User: What chemical problem does this site on the Treponema sulfatase-modifying factor protein pose for a nanobody?

Target: MTRQKLASSADVVSIGVDSKYKLVAIPGSKYRMGATQVTQHLYKKVMGENPSSFGWGITGNRPVENLSWFDAVYFCNKLSMIEGLTPAYSVDGKTAPAFWGYTPHHGEGIASCVECNFSANGYRLPTNDEWEEAADGGESYTYSGSDKLDEVGWYRDNSKNETHPVAQKKPNGYGLYDMSGNVWEWVWDTHPSDPALRFGRGGSYCYYDETCRVADRGISAASKQDKRYGFRLLRPF

Starting nanobody: QLQLVESGGGLVQAGGSMRLSCAASRNVDNYYVGWHRQAPGKQRELVAKIFDDSTDYADSVKGRFTISRDNTKNTVYLQMNSLKVEDTAVYYCAAGPNDYYWKYWGQGTQVTVSS

In silico complex, binder last:
Amino acid sequence: MTRQKLASSADVVSIGVDSKYKLVAIPGSKYRMGATQVTQHLYKKVMGENPSSFGWGITGNRPVENLSWFDAVYFCNKLSMIEGLTPAYSVDGKTAPAFWGYTPHHGEGIASCVECNFSANGYRLPTNDEWEEAADGGESYTYSGSDKLDEVGWYRDNSKNETHPVAQKKPNGYGLYDMSGNVWEWVWDTHPSDPALRFGRGGSYCYYDETCRVADRGISAASKQDKRYGFRLLRPF
Amino acid sequence: QLQLVESGGGLVQAGGSMRLSCAASRNVDNYYVGWHRQAPGKQRELVAKIFDDSTDYADSVKGRFTISRDNTKNTVYLQMNSLKVEDTAVYYCAAGPNDYYWKYWGQGTQVTVSS
Repeated sequence: MTRQKLASSADVVSIGVDSKYKLVAIPGSKYRMGATQVTQHLYKKVMGENPSSFGWGITGNRPVENLSWFDAVYFCNKLSMIEGLTPAYSVDGKTAPAFWGYTPHHGEGIASCVECNFSANGYRLPTNDEWEEAADGGESYTYSGSDKLDEVGWYRDNSKNETHPVAQKKPNGYGLYDMSGNVWEWVWDTHPSDPALRFGRGGSYCYYDETCRVADRGISAASKQDKRYGFRLLRPF
Repeated sequence: QLQLVESGGGLVQAGGSMRLSCAASRNVDNYYVGWHRQAPGKQRELVAKIFDDSTDYADSVKGRFTISRDNTKNTVYLQMNSLKVEDTAVYYCAAGPNDYYWKYWGQGTQVTVSS
């Protein structure tokens, strides 16, 4: 069947909690990446609240934002538990995030180290390298999916200073949306000089084009809730 | 590219005042903008920063220096009052999406405070 020799983007699965959220197998790798940033709808289903500064709209399909790095890892473990997967993160040996002594969206961090079990099959944030591999899309453009940011991303010059619903621009070669622009995406990695800092990738709706380059790296305090930061999910095979 | 150009430096007597200007080539209203200084033989240090309408100052200049901005002119100012010899330094304007990594830097302007 020569008509089916093309790499199928149908290696796309939905998550059980929200059938609209898609995970895409990354060619040559052992993980799936969220096709979009986590939406306000998905975040509210898992966490019971929506911290975002920008409005819900009709379906809650803008990215979730105004959340800390700690909120994102809390989300990942909670979603893993709902779906019966082994959670990736632990604090003081505890994987159930209700026992971390942490209340999401209150502007505080977790004093203890967050540890990641990369052998777990549950949801987690990508690493810098995983994010970059997925964002490259097998295409090696300046932005994820194009050398022209206007085709693929929401940034200062076209966003009217706000987030937009996910997946309204052109995807990259792997079928991933919005990896350039819209919101910064929290990733796992700490800054080597300061463990309180975590990297963000992709730029956001309120910055100029150079921050949206695939290679560019932002940084922020892990405890900071910021309307410019959201995240997307990775799930290992 | 965002470019930053400082002006207003020079020689001033101790106790005097001086205003530095940082002209940005593009709007910086979503960026942190900060004034840093480097005295001879010392490391560069942040002395004042502004984001939105929030300002913050190093203890050594608090009460004497005021950072402000005029977004209609894409310009950030540092008003320096009650200057001390210890304020002698090259002053740099910097901007970035956060206040940990300052992505854009001016070339600096010399401030010399004579006793």

Expert: The site is mostly loops, with aromatic and aliphatic side chains lying among charges of both signs. A binder has to cover the greasy patches while giving nearby polar groups partners in place of water. All structures and outcomes here come from computational prediction, with nothing measured in a lab.

User: The first trial makes the substitution N27Y in the binder's CDR1. What happens?

Expert: Predicted binding is about the same. N27 hydrogen-bonds to and rests against target R156. Tyrosine gives that up but keeps the backbone hydrogen bond to target Y208, suggesting the side chain matters little. The starting design stays.

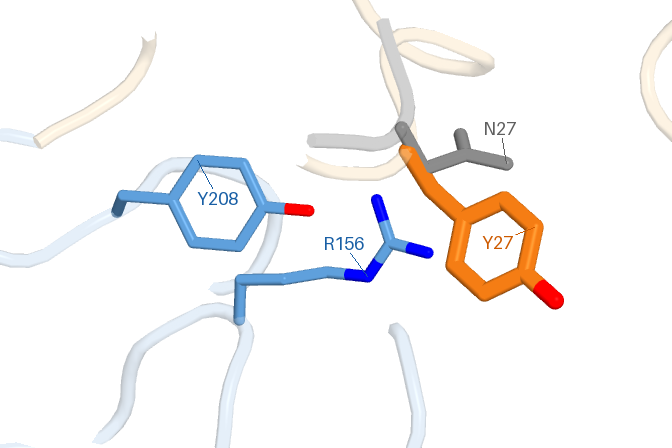
N27Y near target R156 and Y208, with the old side chain gray, the new one orange and target residues blue. These views use one predicted model apiece and draw its polar contacts as dashes; a bond that most other predictions lack is treated as absent in the text.

User: What about N30F and Y31F in CDR1, with F51L in CDR2?

Expert: Together they make predicted binding much weaker. Binder N30 and Y31 hydrogen-bond to the backbone of target C206 and Y208, respectively, while F51 grazes target R228. The variant cannot be placed reliably. Phenylalanine's inability to make those side-chain bonds may matter, but no substitution is isolated.

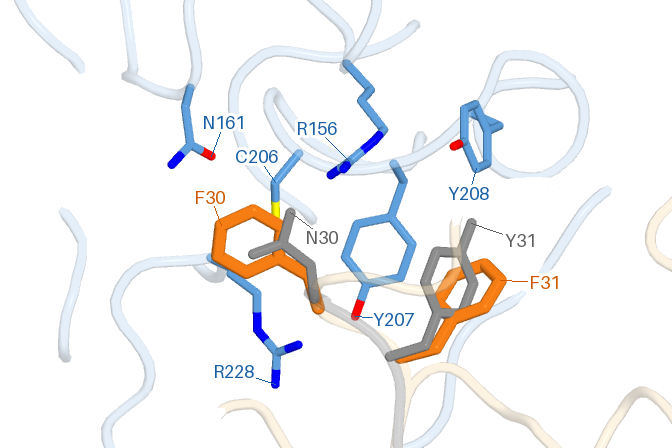
N30F and Y31F near target C206, Y207 and Y208.

User: And Y101E in CDR3?

Expert: Predicted binding is much stronger. The tyrosine hydrogen-bonds to target H191 and lies against it and I219. Glutamate keeps the I219 contact and forms a salt bridge with target R217. That pairing plausibly outweighs the losses, which include binder P97's backbone bond to target R228. This becomes the best design so far.

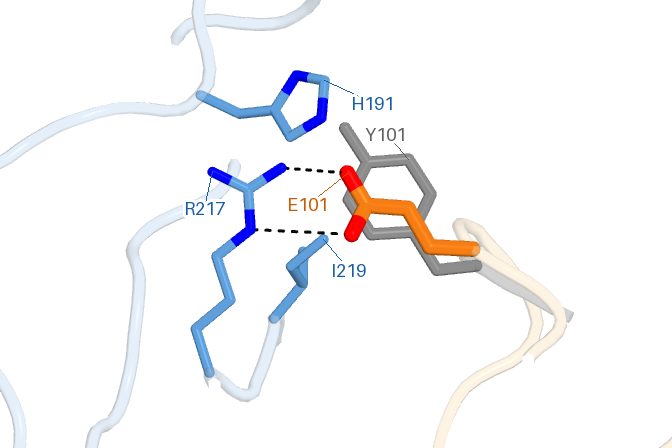
Y101E with target H191, R217 and I219.

User: How do N30E and Y32F in CDR1 fare alongside F51L?

Expert: They give much weaker predicted binding. E30 keeps contact with target C206 and Y207 and adds a salt bridge to R228. F32 loses the tyrosine's faint contact with target K224, and L51 brushes K224 instead of R228. These contacts do not explain the drop.

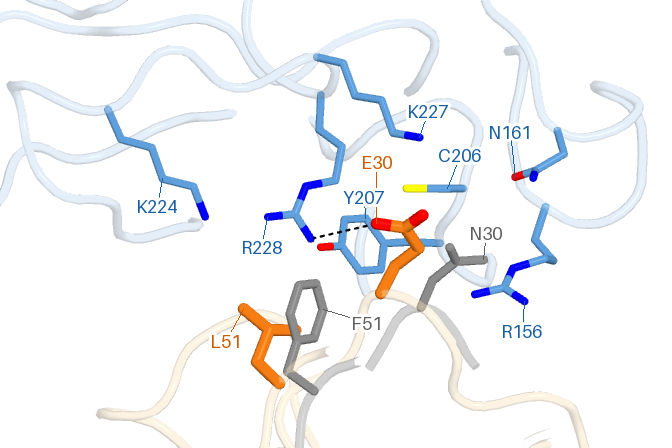
N30E and F51L near target C206, Y207, K224 and R228.

User: What if D29E and N30D in CDR1 accompany P97W in CDR3?

Expert: Predicted binding weakens greatly. Binder position 29 loses its salt bridge to target R156, while D30 pairs with R156 and R228. Where proline rests on target Y207, tryptophan also reaches W184, T211 and the R217 backbone. Burying charge or fitting the bulky ring may cost more than these contacts return, though the trial cannot separate the effects.

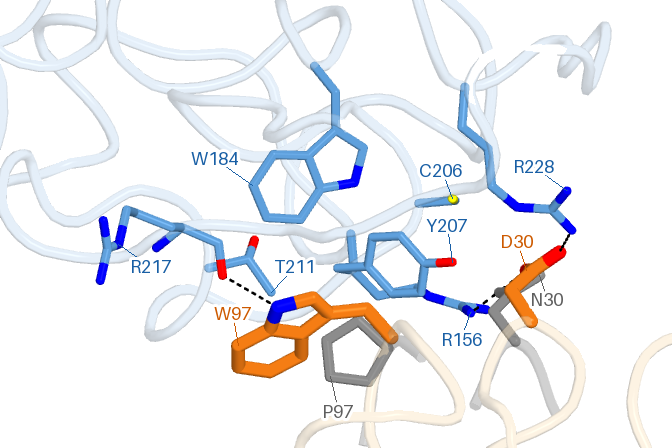
P97W and N30D among target R156, W184, Y207 and R228.

User: What comes of N98Y, Y100W and Y104K, all in CDR3?

Expert: Much weaker predicted binding. Beforehand, binder Y100 lies against target L197 and I219, N98 skims I219, and Y104 lightly meets target E210 and T211. The variant has no dependable modelled arrangement, so the cause is unclear.

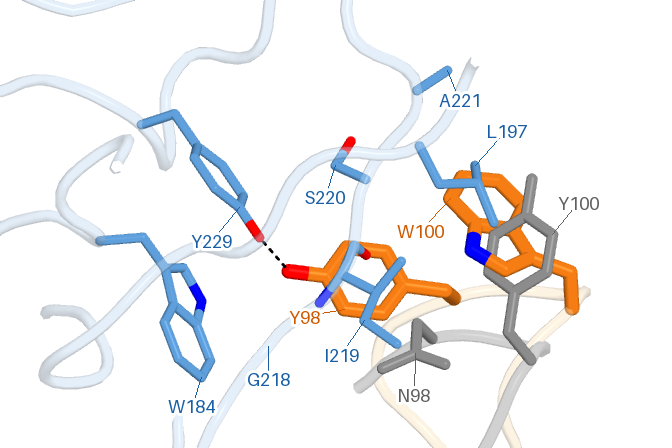
N98Y and Y100W near target W184, L197 and I219.

User: And D29Q with P97T and N98V?

Expert: This combination is predicted to bind much more weakly. Glutamine removes the charge that pairs with target R156, while the other substitutions alter residues beside target Y207 and I219. The new contacts are too uncertain to single out a cause.

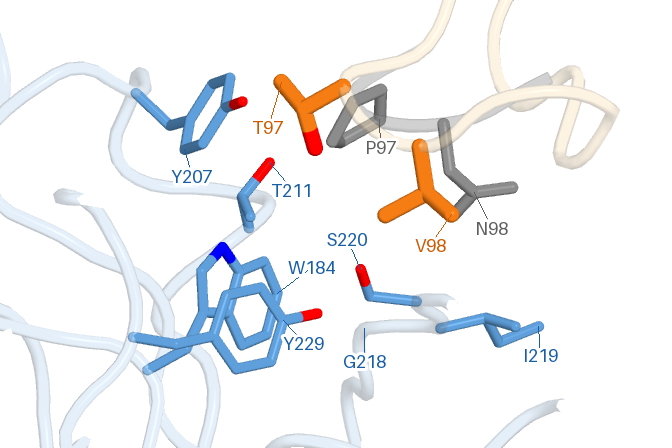
P97T and N98V, overlaid on the earlier pose, near target W184, Y207 and I219.

User: What does K103D in CDR3 do alone?

Expert: It leaves predicted binding much weaker. Binder K103 forms a salt bridge with target D216. No reliable complex emerges for the variant, but aspartate would presumably turn that attraction into repulsion.

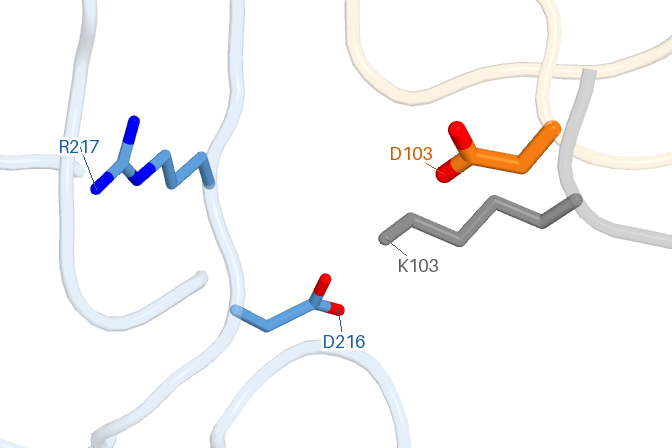
K103D beside target D216 and R217.

User: How about Y100K?

Expert: Predicted binding is far weaker. The tyrosine covers target L197 and I219, and a flexible, charged lysine probably suits that hydrophobic patch poorly. Where the variant would sit is uncertain.

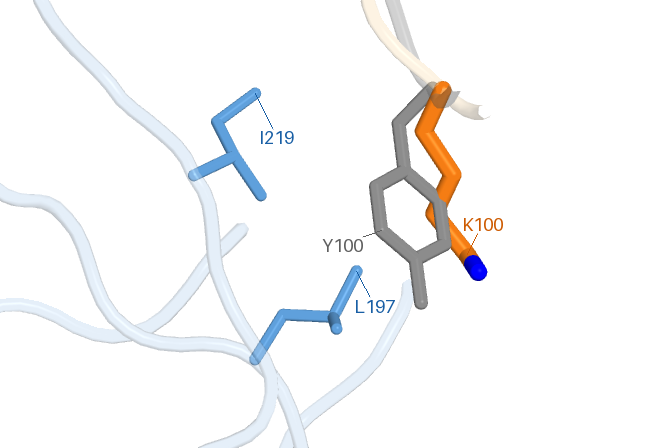
Y100K, superimposed on the earlier pose, with target L197 and I219.

User: And K103E?

Expert: Here too, predicted binding is much weaker. The lysine that pairs with target D216 is gone, and the variant finds no trustworthy placement. Both acids fare badly despite their different lengths, which points to charge.

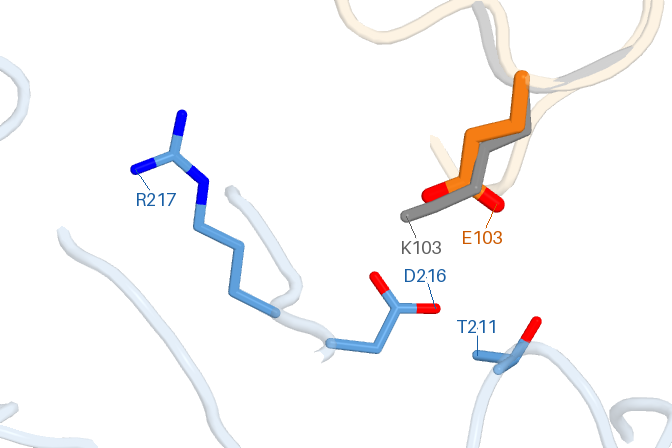
K103E, laid onto the earlier pose, near target T211, D216 and R217.

User: What happens with N98W?

Expert: Binding is predicted to be weaker. Asparagine only grazes target I219, whereas tryptophan presses against W184, R217 and G218, and hydrogen bonds appear elsewhere. However, binder E101 loses its packing against I219, so the large ring may disturb its own loop. The best design so far still carries only Y101E.

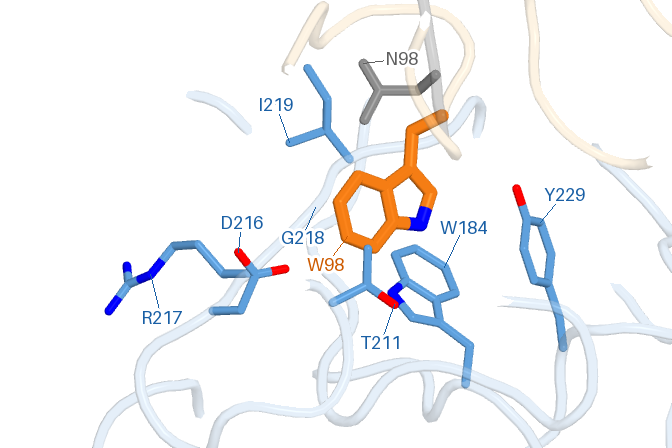
N98W among target W184, R217, G218 and I219.

User: What about P97T by itself?

Expert: Predicted binding is stronger, and the substitution is carried forward. Threonine keeps proline's contact with target Y207 and adds W184. Binder N30 gains a hydrogen bond to the target's C206 backbone, Y32 gains one to target K224, and N98 settles against target I219. Removing proline's constraint may let the loops fit better. The earlier loss involving P97T therefore probably reflects its companions or the combination.

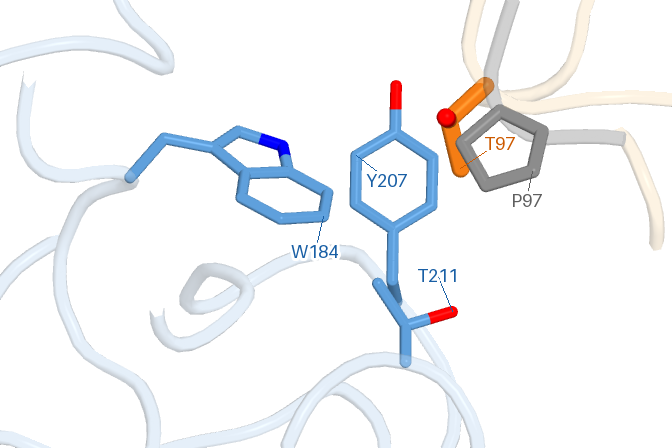
P97T with target W184, Y207 and T211.

User: How do F51D and D52Y in CDR2 fare with Y100F?

Expert: They yield stronger predicted binding, and all three join the best design so far. F51 leans on target R228, whereas D51 forms salt bridges with both K224 and R228. D52 has no stable partner, but Y52 lies against target K227. F100 keeps the tyrosine's contact with target L197 and adds H191 and S193. An acid seems suited to the basic patch and a ring to the hydrophobic one, but the credit cannot be divided.

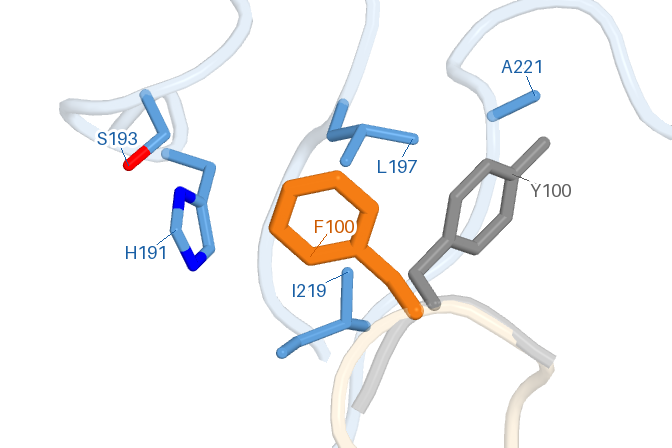
Y100F near target H191, S193 and L197.

User: And N27D in CDR1?

Expert: Predicted binding is essentially unchanged, so N27 stays. Its hydrogen bond to target R156 becomes a salt bridge, and the backbone bond to target Y208 persists. As with tyrosine, the side chain seems to make little difference.

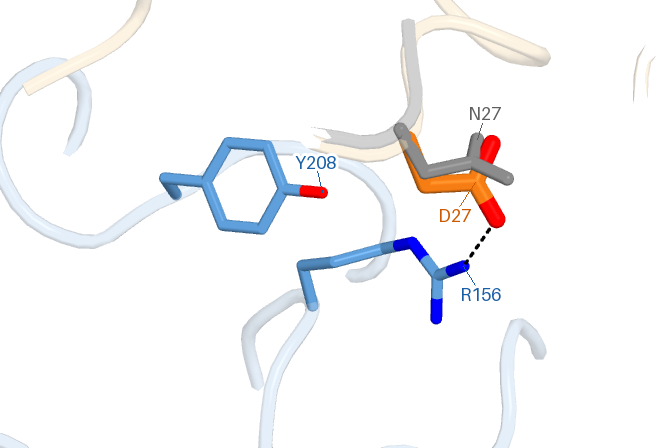
N27D beside target R156 and Y208.

User: Which design is best overall?

Expert: The one carrying F51D, D52Y, P97T, Y100F and Y101E. Its predicted binding is much stronger than the starting design's, and its interface is modelled with confidence.

Final nanobody: QLQLVESGGGLVQAGGSMRLSCAASRNVDNYYVGWHRQAPGKQRELVAKIDYDSTDYADSVKGRFTISRDNTKNTVYLQMNSLKVEDTAVYYCAAGTNDFEWKYWGQGTQVTVSS

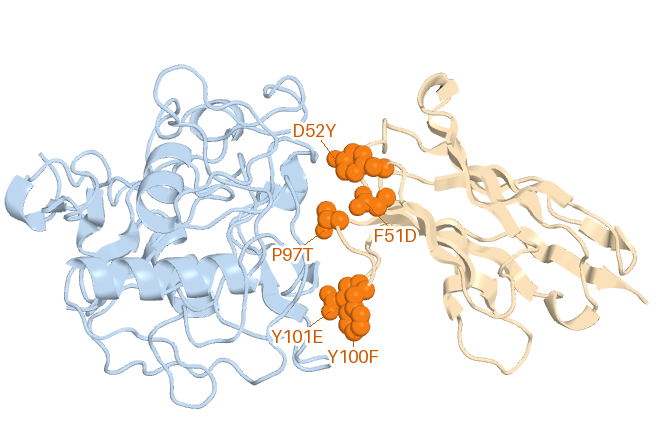
The whole final complex, with the target pale blue, the binder pale orange and side chains that differ from the start as orange spheres.

User: What does this target want from a binder?

Expert: In CDR3, the predictions favor glutamate at 101, threonine at 97 against target W184 and Y207, a positive charge at 103 facing target D216, and an aromatic ring at 100 over target L197. Single substitutions support each choice. In the final complex, E101 hydrogen-bonds to target H191 and touches I219, so its value may not rest on the R217 salt bridge.

In CDR1, they favor keeping N30 and Y31 against target C206 through Y208. In CDR2, they favor an acid at 51 near target K224 and R228, with tyrosine at 52 against K227. That evidence comes only from combined substitutions. Binder R26 also pairs with target D157 but is untested, while position 27 tolerates both replacements tried.

The predictions argue against acids at 103, lysine at 100 and tryptophan at 98. They also caution against choosing a side chain just because it adds contacts, since several variants gain them while predicted binding gets weaker.